# Substitutions in a minibinder against a Pseudoalteromonas DUF2141 protein

The starting design was a 69-residue minibinder, with an N-terminal loop and two helices, modelled against a DUF2141 domain-containing protein from Pseudoalteromonas.

Target sequence: MNTFTRLTTAMITLSSMALSAQAAQLNINLNNVKENQGTIKVAVYDSAKGMKQYQAFEVLEQKADAEQLTFTVMDLAHGDYAVMVYQDLNGDGKLGRNLMGIPNEPYGFSNNPRLMGPPKFAQLAVNVSDTHISTNIELR

Starting binder sequence: SSDSSSNLSPAEQRAIGQEMMRAAMMSIMRAIRDALRDPDSGLSRRERRRLRRRLRRMEREFYRRFLAD

In silico complex, binder last:
Amino acid sequence: MNTFTRLTTAMITLSSMALSAQAAQLNINLNNVKENQGTIKVAVYDSAKGMKQYQAFEVLEQKADAEQLTFTVMDLAHGDYAVMVYQDLNGDGKLGRNLMGIPNEPYGFSNNPRLMGPPKFAQLAVNVSDTHISTNIELR
Amino acid sequence: SSDSSSNLSPAEQRAIGQEMMRAAMMSIMRAIRDALRDPDSGLSRRERRRLRRRLRRMEREFYRRFLAD
């Protein structure tokens, strides 16, 4: 009858593995916003696949109340993130009509790349590997 | 500023992402067209041909993504 003498050792063994604190903050600083014109929409992608399929990790939105705006994304795991921004000048939230009627909607991408085609995730990737990471995006 | 809202459905989030890509591709194509029209751009004839081919490729991809069916 030695069964119960060995049970006290079966303890927590995985508590050390996934508990590294990876809660990071990404500050997305936008410049060149057309003040008082509609809303700013921000999409954050955490993978190339998600970006290609339009499956955002997070979508954020603010009124365009200043020429400079900041968006904050909290509780990020460490990793690479891509940020896309556009200013919906209409501001009515109706999809399609804004695309049809506004040829000059400002846009921006993380890392401000010089694109000659559709952006790729690697060109936009911001490595979040610290408690606070900032990226500056110039709307054009 | 820390205002964020994610009360959008998955379909609405996908539509926003598609809208962002559409707007970005339109802006990129416009920038290429503007460069091709600018006499002071400093582009050689070969560079202009390369940009025209790239523009046509983007226009076909844009049609496929957003205008087909």

Helix 1 formed most of the interface. Its early turns lay against target V59 and Y54, its middle crossed the strands bearing target M84, Y86, Y107 and F109, and its later turns met the target loop from L115 to P119. Helix 2 reached that loop and target Y54.

All structures and changes in binding described here were computed, and none was measured. Each candidate was made from the working design, meaning the best so far, and compared with it. Residues belong to the binder unless marked as the target's.

## The centre of helix 1

The first candidate carried M20->I, replacing a methionine that stretched across target K41, V42, A43, M84 and Y86. Introducing it was predicted to raise binding greatly, and it became the working design. I20 sat against target M84, V85, Y86 and F109. Elsewhere, M21 gained contact with target M84 and P118, E12 reached target L95, and R30 lost a hydrogen bond. A compact, branched side chain probably fitted this hydrophobic patch better and let the helix settle.

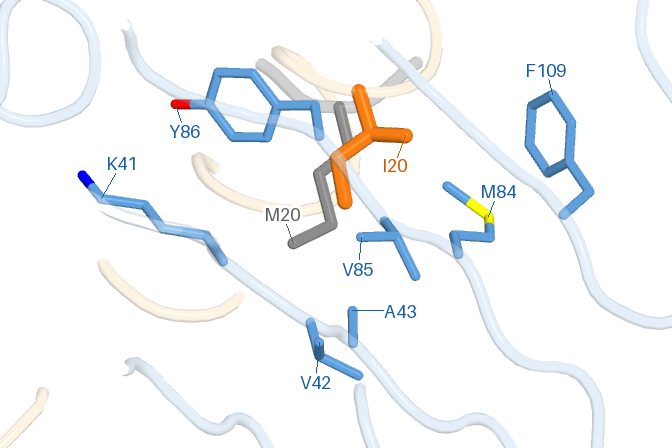
M20->I, with the old side chain in gray, the new one in orange, and target residues including M84, V85, Y86 and F109 in blue. Only one of the repeated predictions is pictured each time, with dashes for its possible hydrogen bonds; the text goes by what most predictions agree on, which may be fewer bonds.

L8->W + I20->Y changed that isoleucine along with a loop leucine that grazed target V59 and L95. This variant was predicted to bind far worse. It could not be placed reliably on the target, leaving its contacts unknown. Tyrosine may have been too bulky for the patch, although the tryptophan could also have contributed.

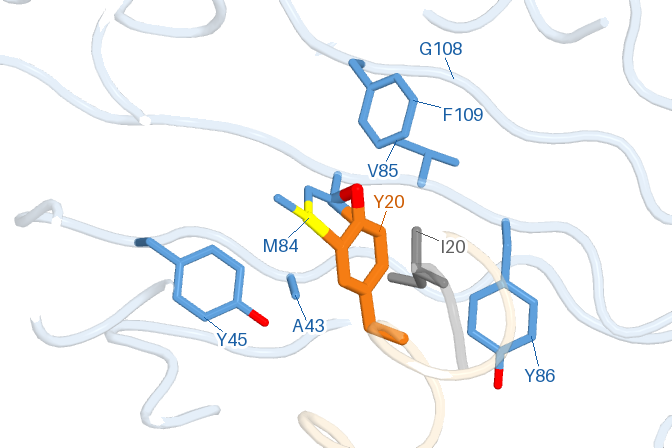
I20->Y, shown with target A43, Y45, M84, Y86 and F109.

## Helix 2 and the interface margins

M58->L + R65->E altered helix 2, where M58 rested on target G117, and R65 hydrogen-bonded to target Y54 and lay against target P118. With these substitutions, affinity was expected to increase, and both were carried forward. L58 only skimmed target M116 to P118, and E65 made no lasting contact. I28 gained target G117, while E12 and I16 lost target L95. These contacts did not readily explain the gain.

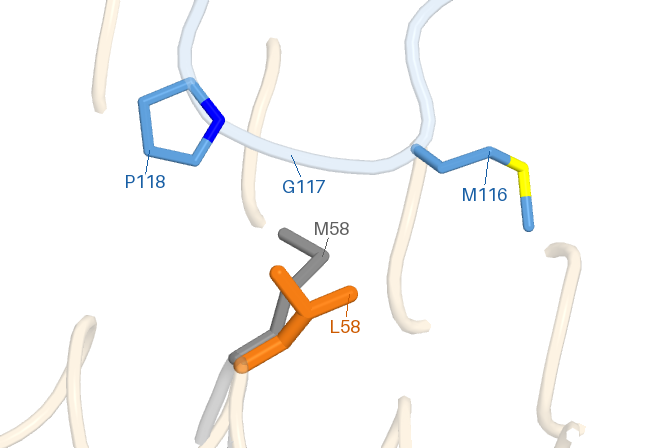
M58->L beside target M116, G117 and P118.

In S2->N + S27->V, the first serine lay loosely near target E61 and Q62, and the second leaned on target Y107. Introducing the pair was predicted to lower binding. N2 brushed target Q62, F71 and T72, and V27 still met target Y107. Valine is a modest helix former and has no hydroxyl to offer the tyrosine, which may have mattered, but neither substitution was tried alone.

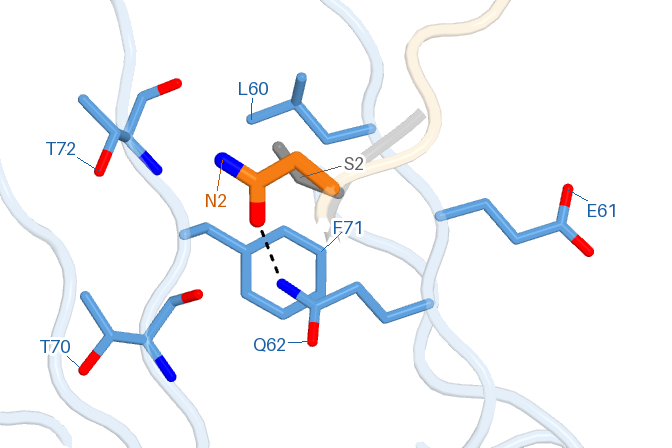
S2->N near target E61, Q62, F71 and T72.

R14->E + R30->H + L58->F involved both helices. R14 had touched target Y54, R30 had met target P103 and hydrogen-bonded to the backbone of target G101, and L58 had skimmed target M116 to P118. The variant bound far worse in the prediction. E14 stayed on target Y54, H30 hydrogen-bonded to target N104, F58 pressed on target G117 and P118, and E19 gained a salt bridge to target K41. However, I20, M21 and I28 lost target F109, P118 and G117, respectively. The larger ring at position 58 may have levered helix 1 from its seat, though its effect was not isolated.

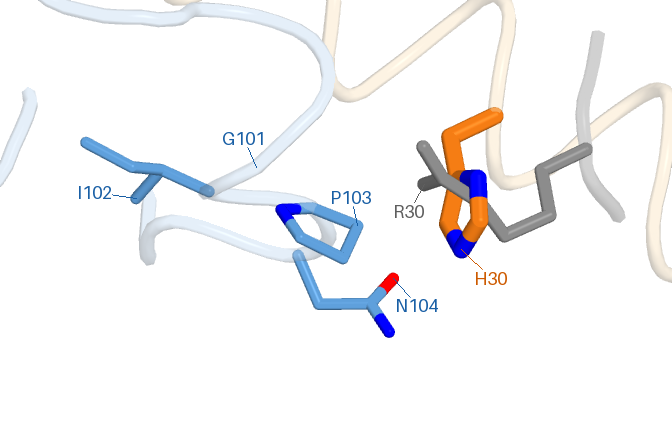
R30->H beside target G101, I102, P103 and N104.

R14->T + E19->R replaced the arginine on target Y54 and a glutamate that contacted target Y86 and L95, hydrogen-bonding to the latter's backbone. With this pair, affinity was expected to stay put, and the working design was retained. R19 formed salt bridges with target D88, D92 and E105, and A23 gained target Y107, while T14 kept only a glancing contact with target Q53 and Y54. Exposed salt bridges often do little more than repay the cost of shedding water, or the two changes may have offset each other.

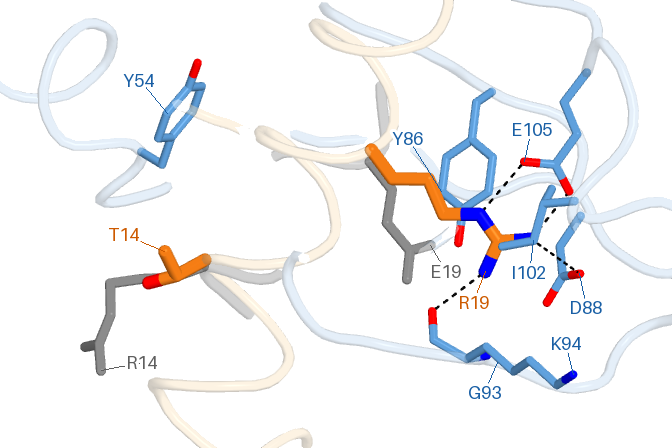
R14->T + E19->R, shown with target Y54, Y86, D88, K94 and E105.

S1->D + R30->G changed a terminal serine with no stable partner and the arginine that engaged target G101 and P103. Introducing both was predicted to leave binding intact, and neither was kept. Neither new residue held a contact with the target, suggesting that the interactions of R30 were dispensable.

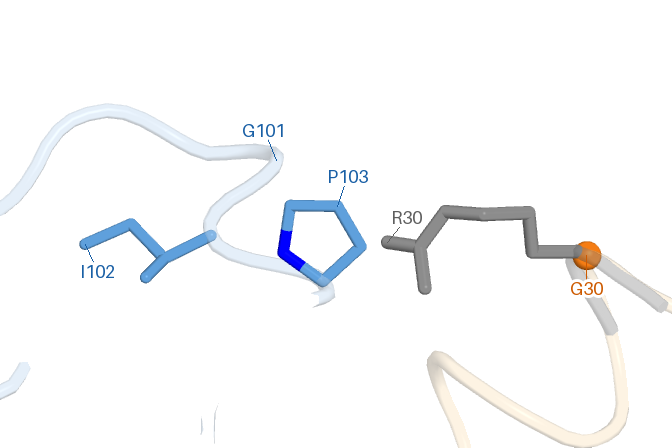
R30->G next to target G101, I102 and P103.

E65->R restored the original residue where glutamate had no persistent contact. The variant was predicted to bind about as well, so E65 remained. R65 recovered its hydrogen bond to target Y54 and its contact with target P118, apparently to little effect. This pointed to M58->L as the likely source of the earlier gain in helix 2.

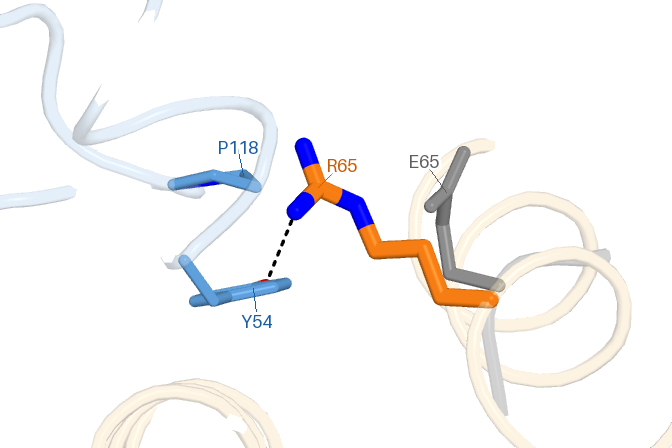
E65->R with target Y54 and P118.

## Helix 1 over the target strands

A24->L enlarged an alanine that sat against target Y107 and F109. With leucine there, affinity was expected to decrease sharply. L24 touched the same rings, but I28 lost target L115, and D3 came near the like charge of target E58. The site probably had room for little more than a methyl group, so extra bulk displaced the next helical turn.

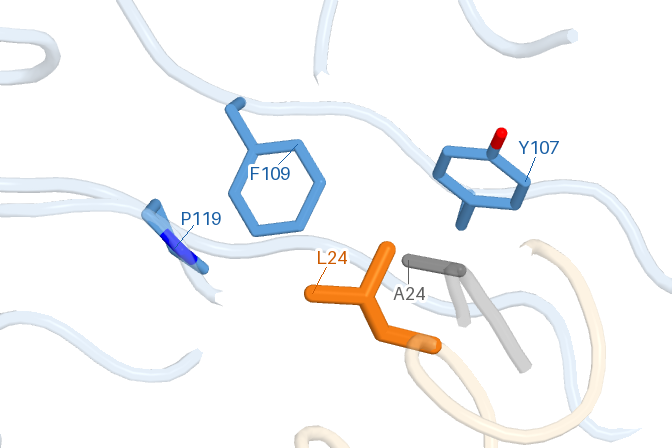
A24->L among target Y107, F109 and P119.

A24->R put a long, charged side chain in place of the same alanine. Introducing it was predicted to lower binding greatly. R24 contacted target Y107, F109 and L115 and hydrogen-bonded to target Y107 and the backbone of target L115 and G117, yet I28 again lost target L115. That shared loss suggested a size limit for which added hydrogen bonds could not compensate.

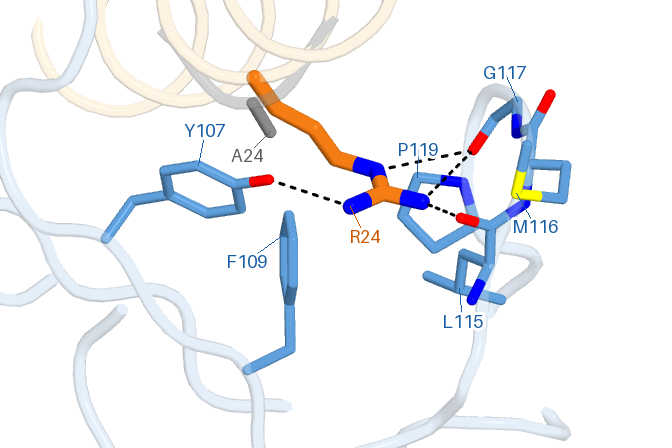
A24->R with target Y107, F109, L115 and G117.

I20->R replaced the isoleucine seated on target M84, V85, Y86 and F109. The variant was predicted to bind far worse, and no dependable bound arrangement emerged. Burying a long, charged side chain in a patch suited to a compact hydrophobic one was probably too costly.

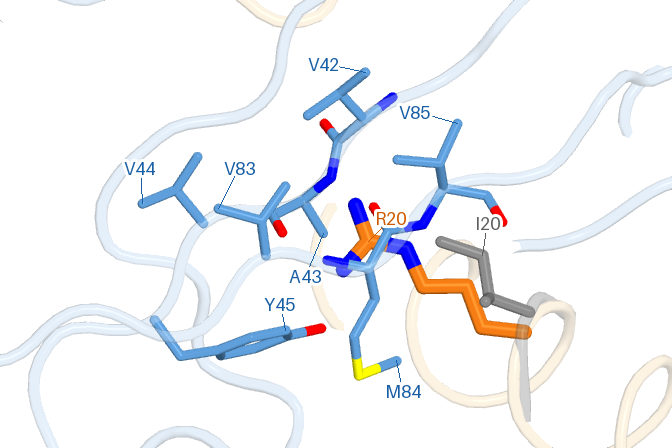
I20->R, laid onto the pose of the working design, with target A43, Y45, M84 and V85.

## The N-terminal loop and the flanks of helix 1

D3->T changed a loop residue whose backbone hydrogen-bonded to that of target E61. With this substitution, expected affinity stayed about level, and it was not carried forward. T3 lay only loosely along target L60 to Q62, while S1 gained a hydrogen bond to the backbone of target T70. The loop may simply have traded one weak attachment for another.

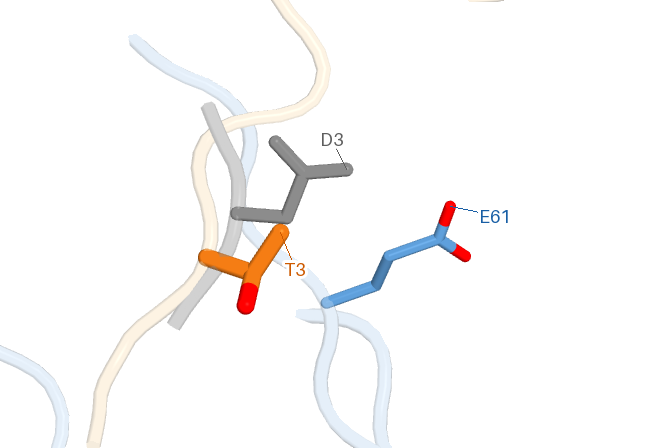
D3->T beside target E61.

A23->L extended an alanine that scarcely reached target E105 and Y107. Introducing it was predicted to raise binding, and it joined the working design. L23 made fuller contact with both and also reached target Y86. Unlike its neighbour at position 24, this alanine apparently faced unfilled space, where leucine could cover the target's aromatic rings without disturbing other contacts.

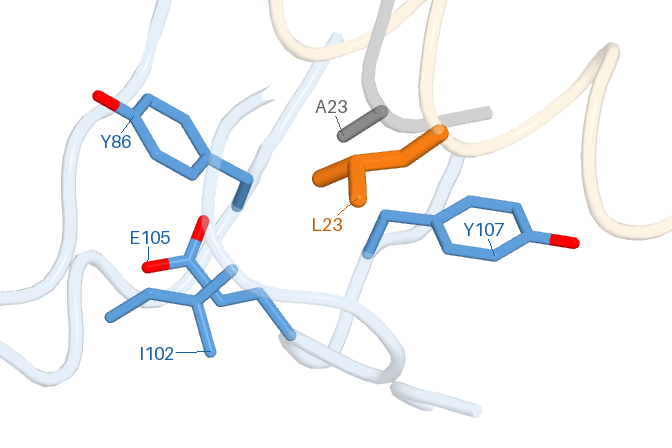
A23->L with target Y86, I102, E105 and Y107.

Q18->M replaced a glutamine lying against target Y54. The variant was predicted to bind about as well, and Q18 was retained. Methionine met the same ring, suggesting that side chains of similar length served equally here, whether polar or not.

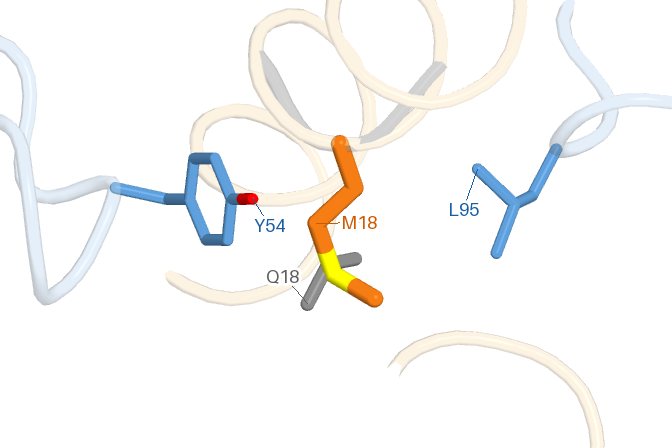
Q18->M, shown with target Y54 and L95.

L8->Y changed a loop leucine that made only slight contact with target V59. With tyrosine there, affinity was expected to stay put, and the working design kept L8. Y8 rested on target V59 and hydrogen-bonded to target E61, but I16 lost its own contact with target V59. The gain and loss may have cancelled.

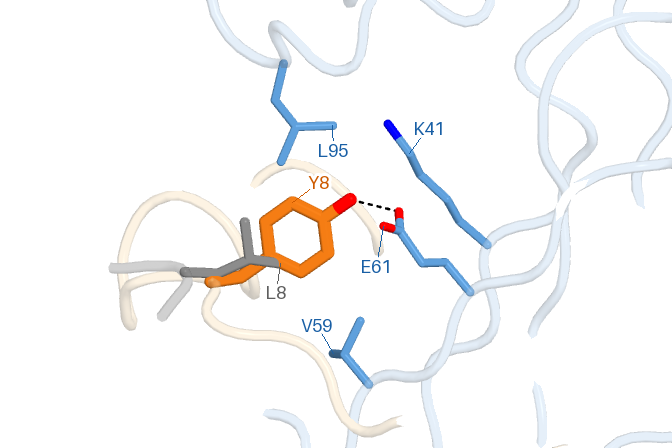
L8->Y near target K41, V59, E61 and L95.

D3->I + S5->L + R54->H combined changes in the loop and helix 2. In the working design, D3 lay loosely along target V59 to E61, S5 grazed target V59, and R54 touched target M116 and hydrogen-bonded to its backbone. Introducing the three was predicted to raise binding, and all were carried forward. I3 and L5 formed backbone-to-backbone hydrogen bonds with target E61 and V59, respectively, and L5 lay across target V59, L60 and E61. H54 preserved the arginine's interactions. Strand-like pairing of the loop with the target was a plausible cause, but no single substitution could be credited.

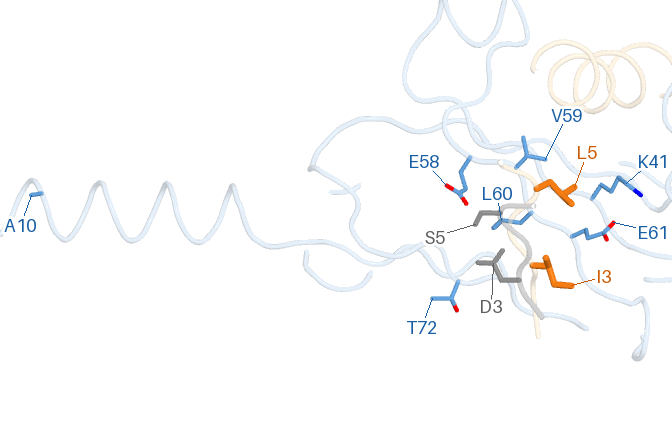
D3->I + S5->L along target E58, V59, L60 and E61.

S2->Q + R14->E replaced residues resting on target F71 and Y54, respectively. In the prediction the variant bound about as well, and it was not adopted. Q2 contacted target L60, Q62 and F71 and hydrogen-bonded to the backbone of target T72, while E14 remained on target Y54. Extra contacts near a flexible terminus probably counted for little. The tolerance of E14 also suggested that the earlier large loss with R14->E + R30->H + L58->F owed more to the other two substitutions.

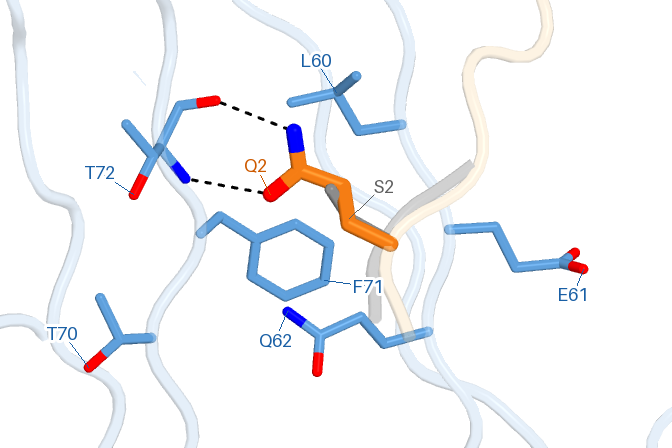
S2->Q with target L60, Q62, F71 and T72.

I16->V + E19->F + L23->D altered one flank of helix 1. I16 had contacted target K41 and V59, E19 had rested on target Y86 near the like charge of target E105, and L23 had covered target Y86, E105 and Y107. With these substitutions, affinity was expected to decrease, and they were not kept. V16 met target K41, Y86 and L95, and F19 met target Y86, N98 and L99. In the loop, L8 gained target V59 and L95, while L5 lost target L60. D23 gave up the leucine's contacts and placed a negative charge beside target E105, a likely contributor that was not tested separately.

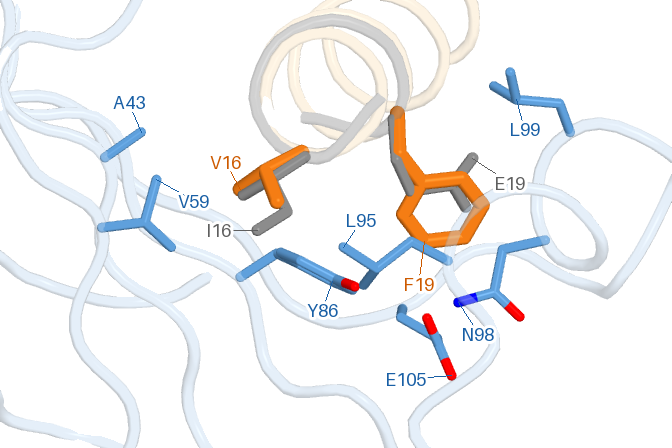
I16->V + E19->F, shown with target V59, Y86, L95, N98 and L99.

## The interface as a whole

The best design overall carried D3->I + S5->L + M20->I + A23->L + R54->H + M58->L + R65->E and was predicted to bind far better than the starting design.

Final binder sequence: SSISLSNLSPAEQRAIGQEIMRLAMMSIMRAIRDALRDPDSGLSRRERRRLRRHLRRLEREFYREFLAD

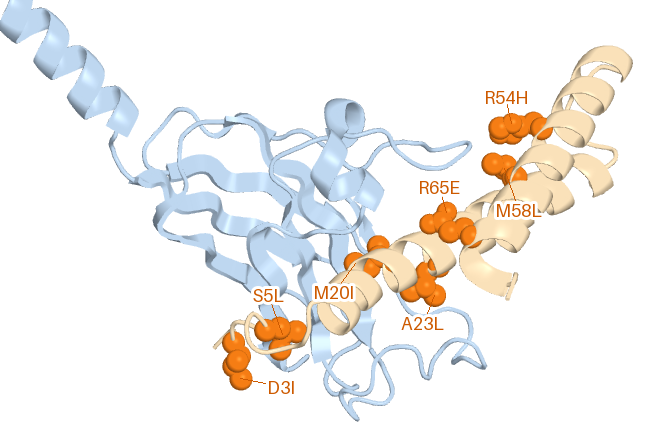
The final complex, with the target in pale blue, the binder in pale orange, and side chains that differ from the start as orange spheres.

The predictions favored a closely fitted hydrophobic face on helix 1, with side-chain size matched to each site. This meant a compact, branched isoleucine at position 20 on target M84, V85, Y86 and F109, a leucine at position 23 over target Y86 and Y107, and a small alanine at position 24 against target Y107 and F109. M21, M25 and I28 covered the target loop from L115 to P119. They were never varied, but I28 lost a contact there in several of the poorest candidates.

Around this core, the predictions favored leucine at position 58 and, on evidence from combined substitutions only, hydrophobic I3 and L5 paired along target V59 to E61, and serine at position 27, which hydrogen-bonded to target Y107 in the final model. Positions 14, 18, 30 and 65 tolerated some change, and added polar contacts at the margins brought little predicted benefit. The clearest choices to avoid were large side chains at position 24 and arginine at position 20. Tyrosine at position 20, phenylalanine at position 58 and an acidic residue at position 23 were also suspect, although each was tried only alongside other changes.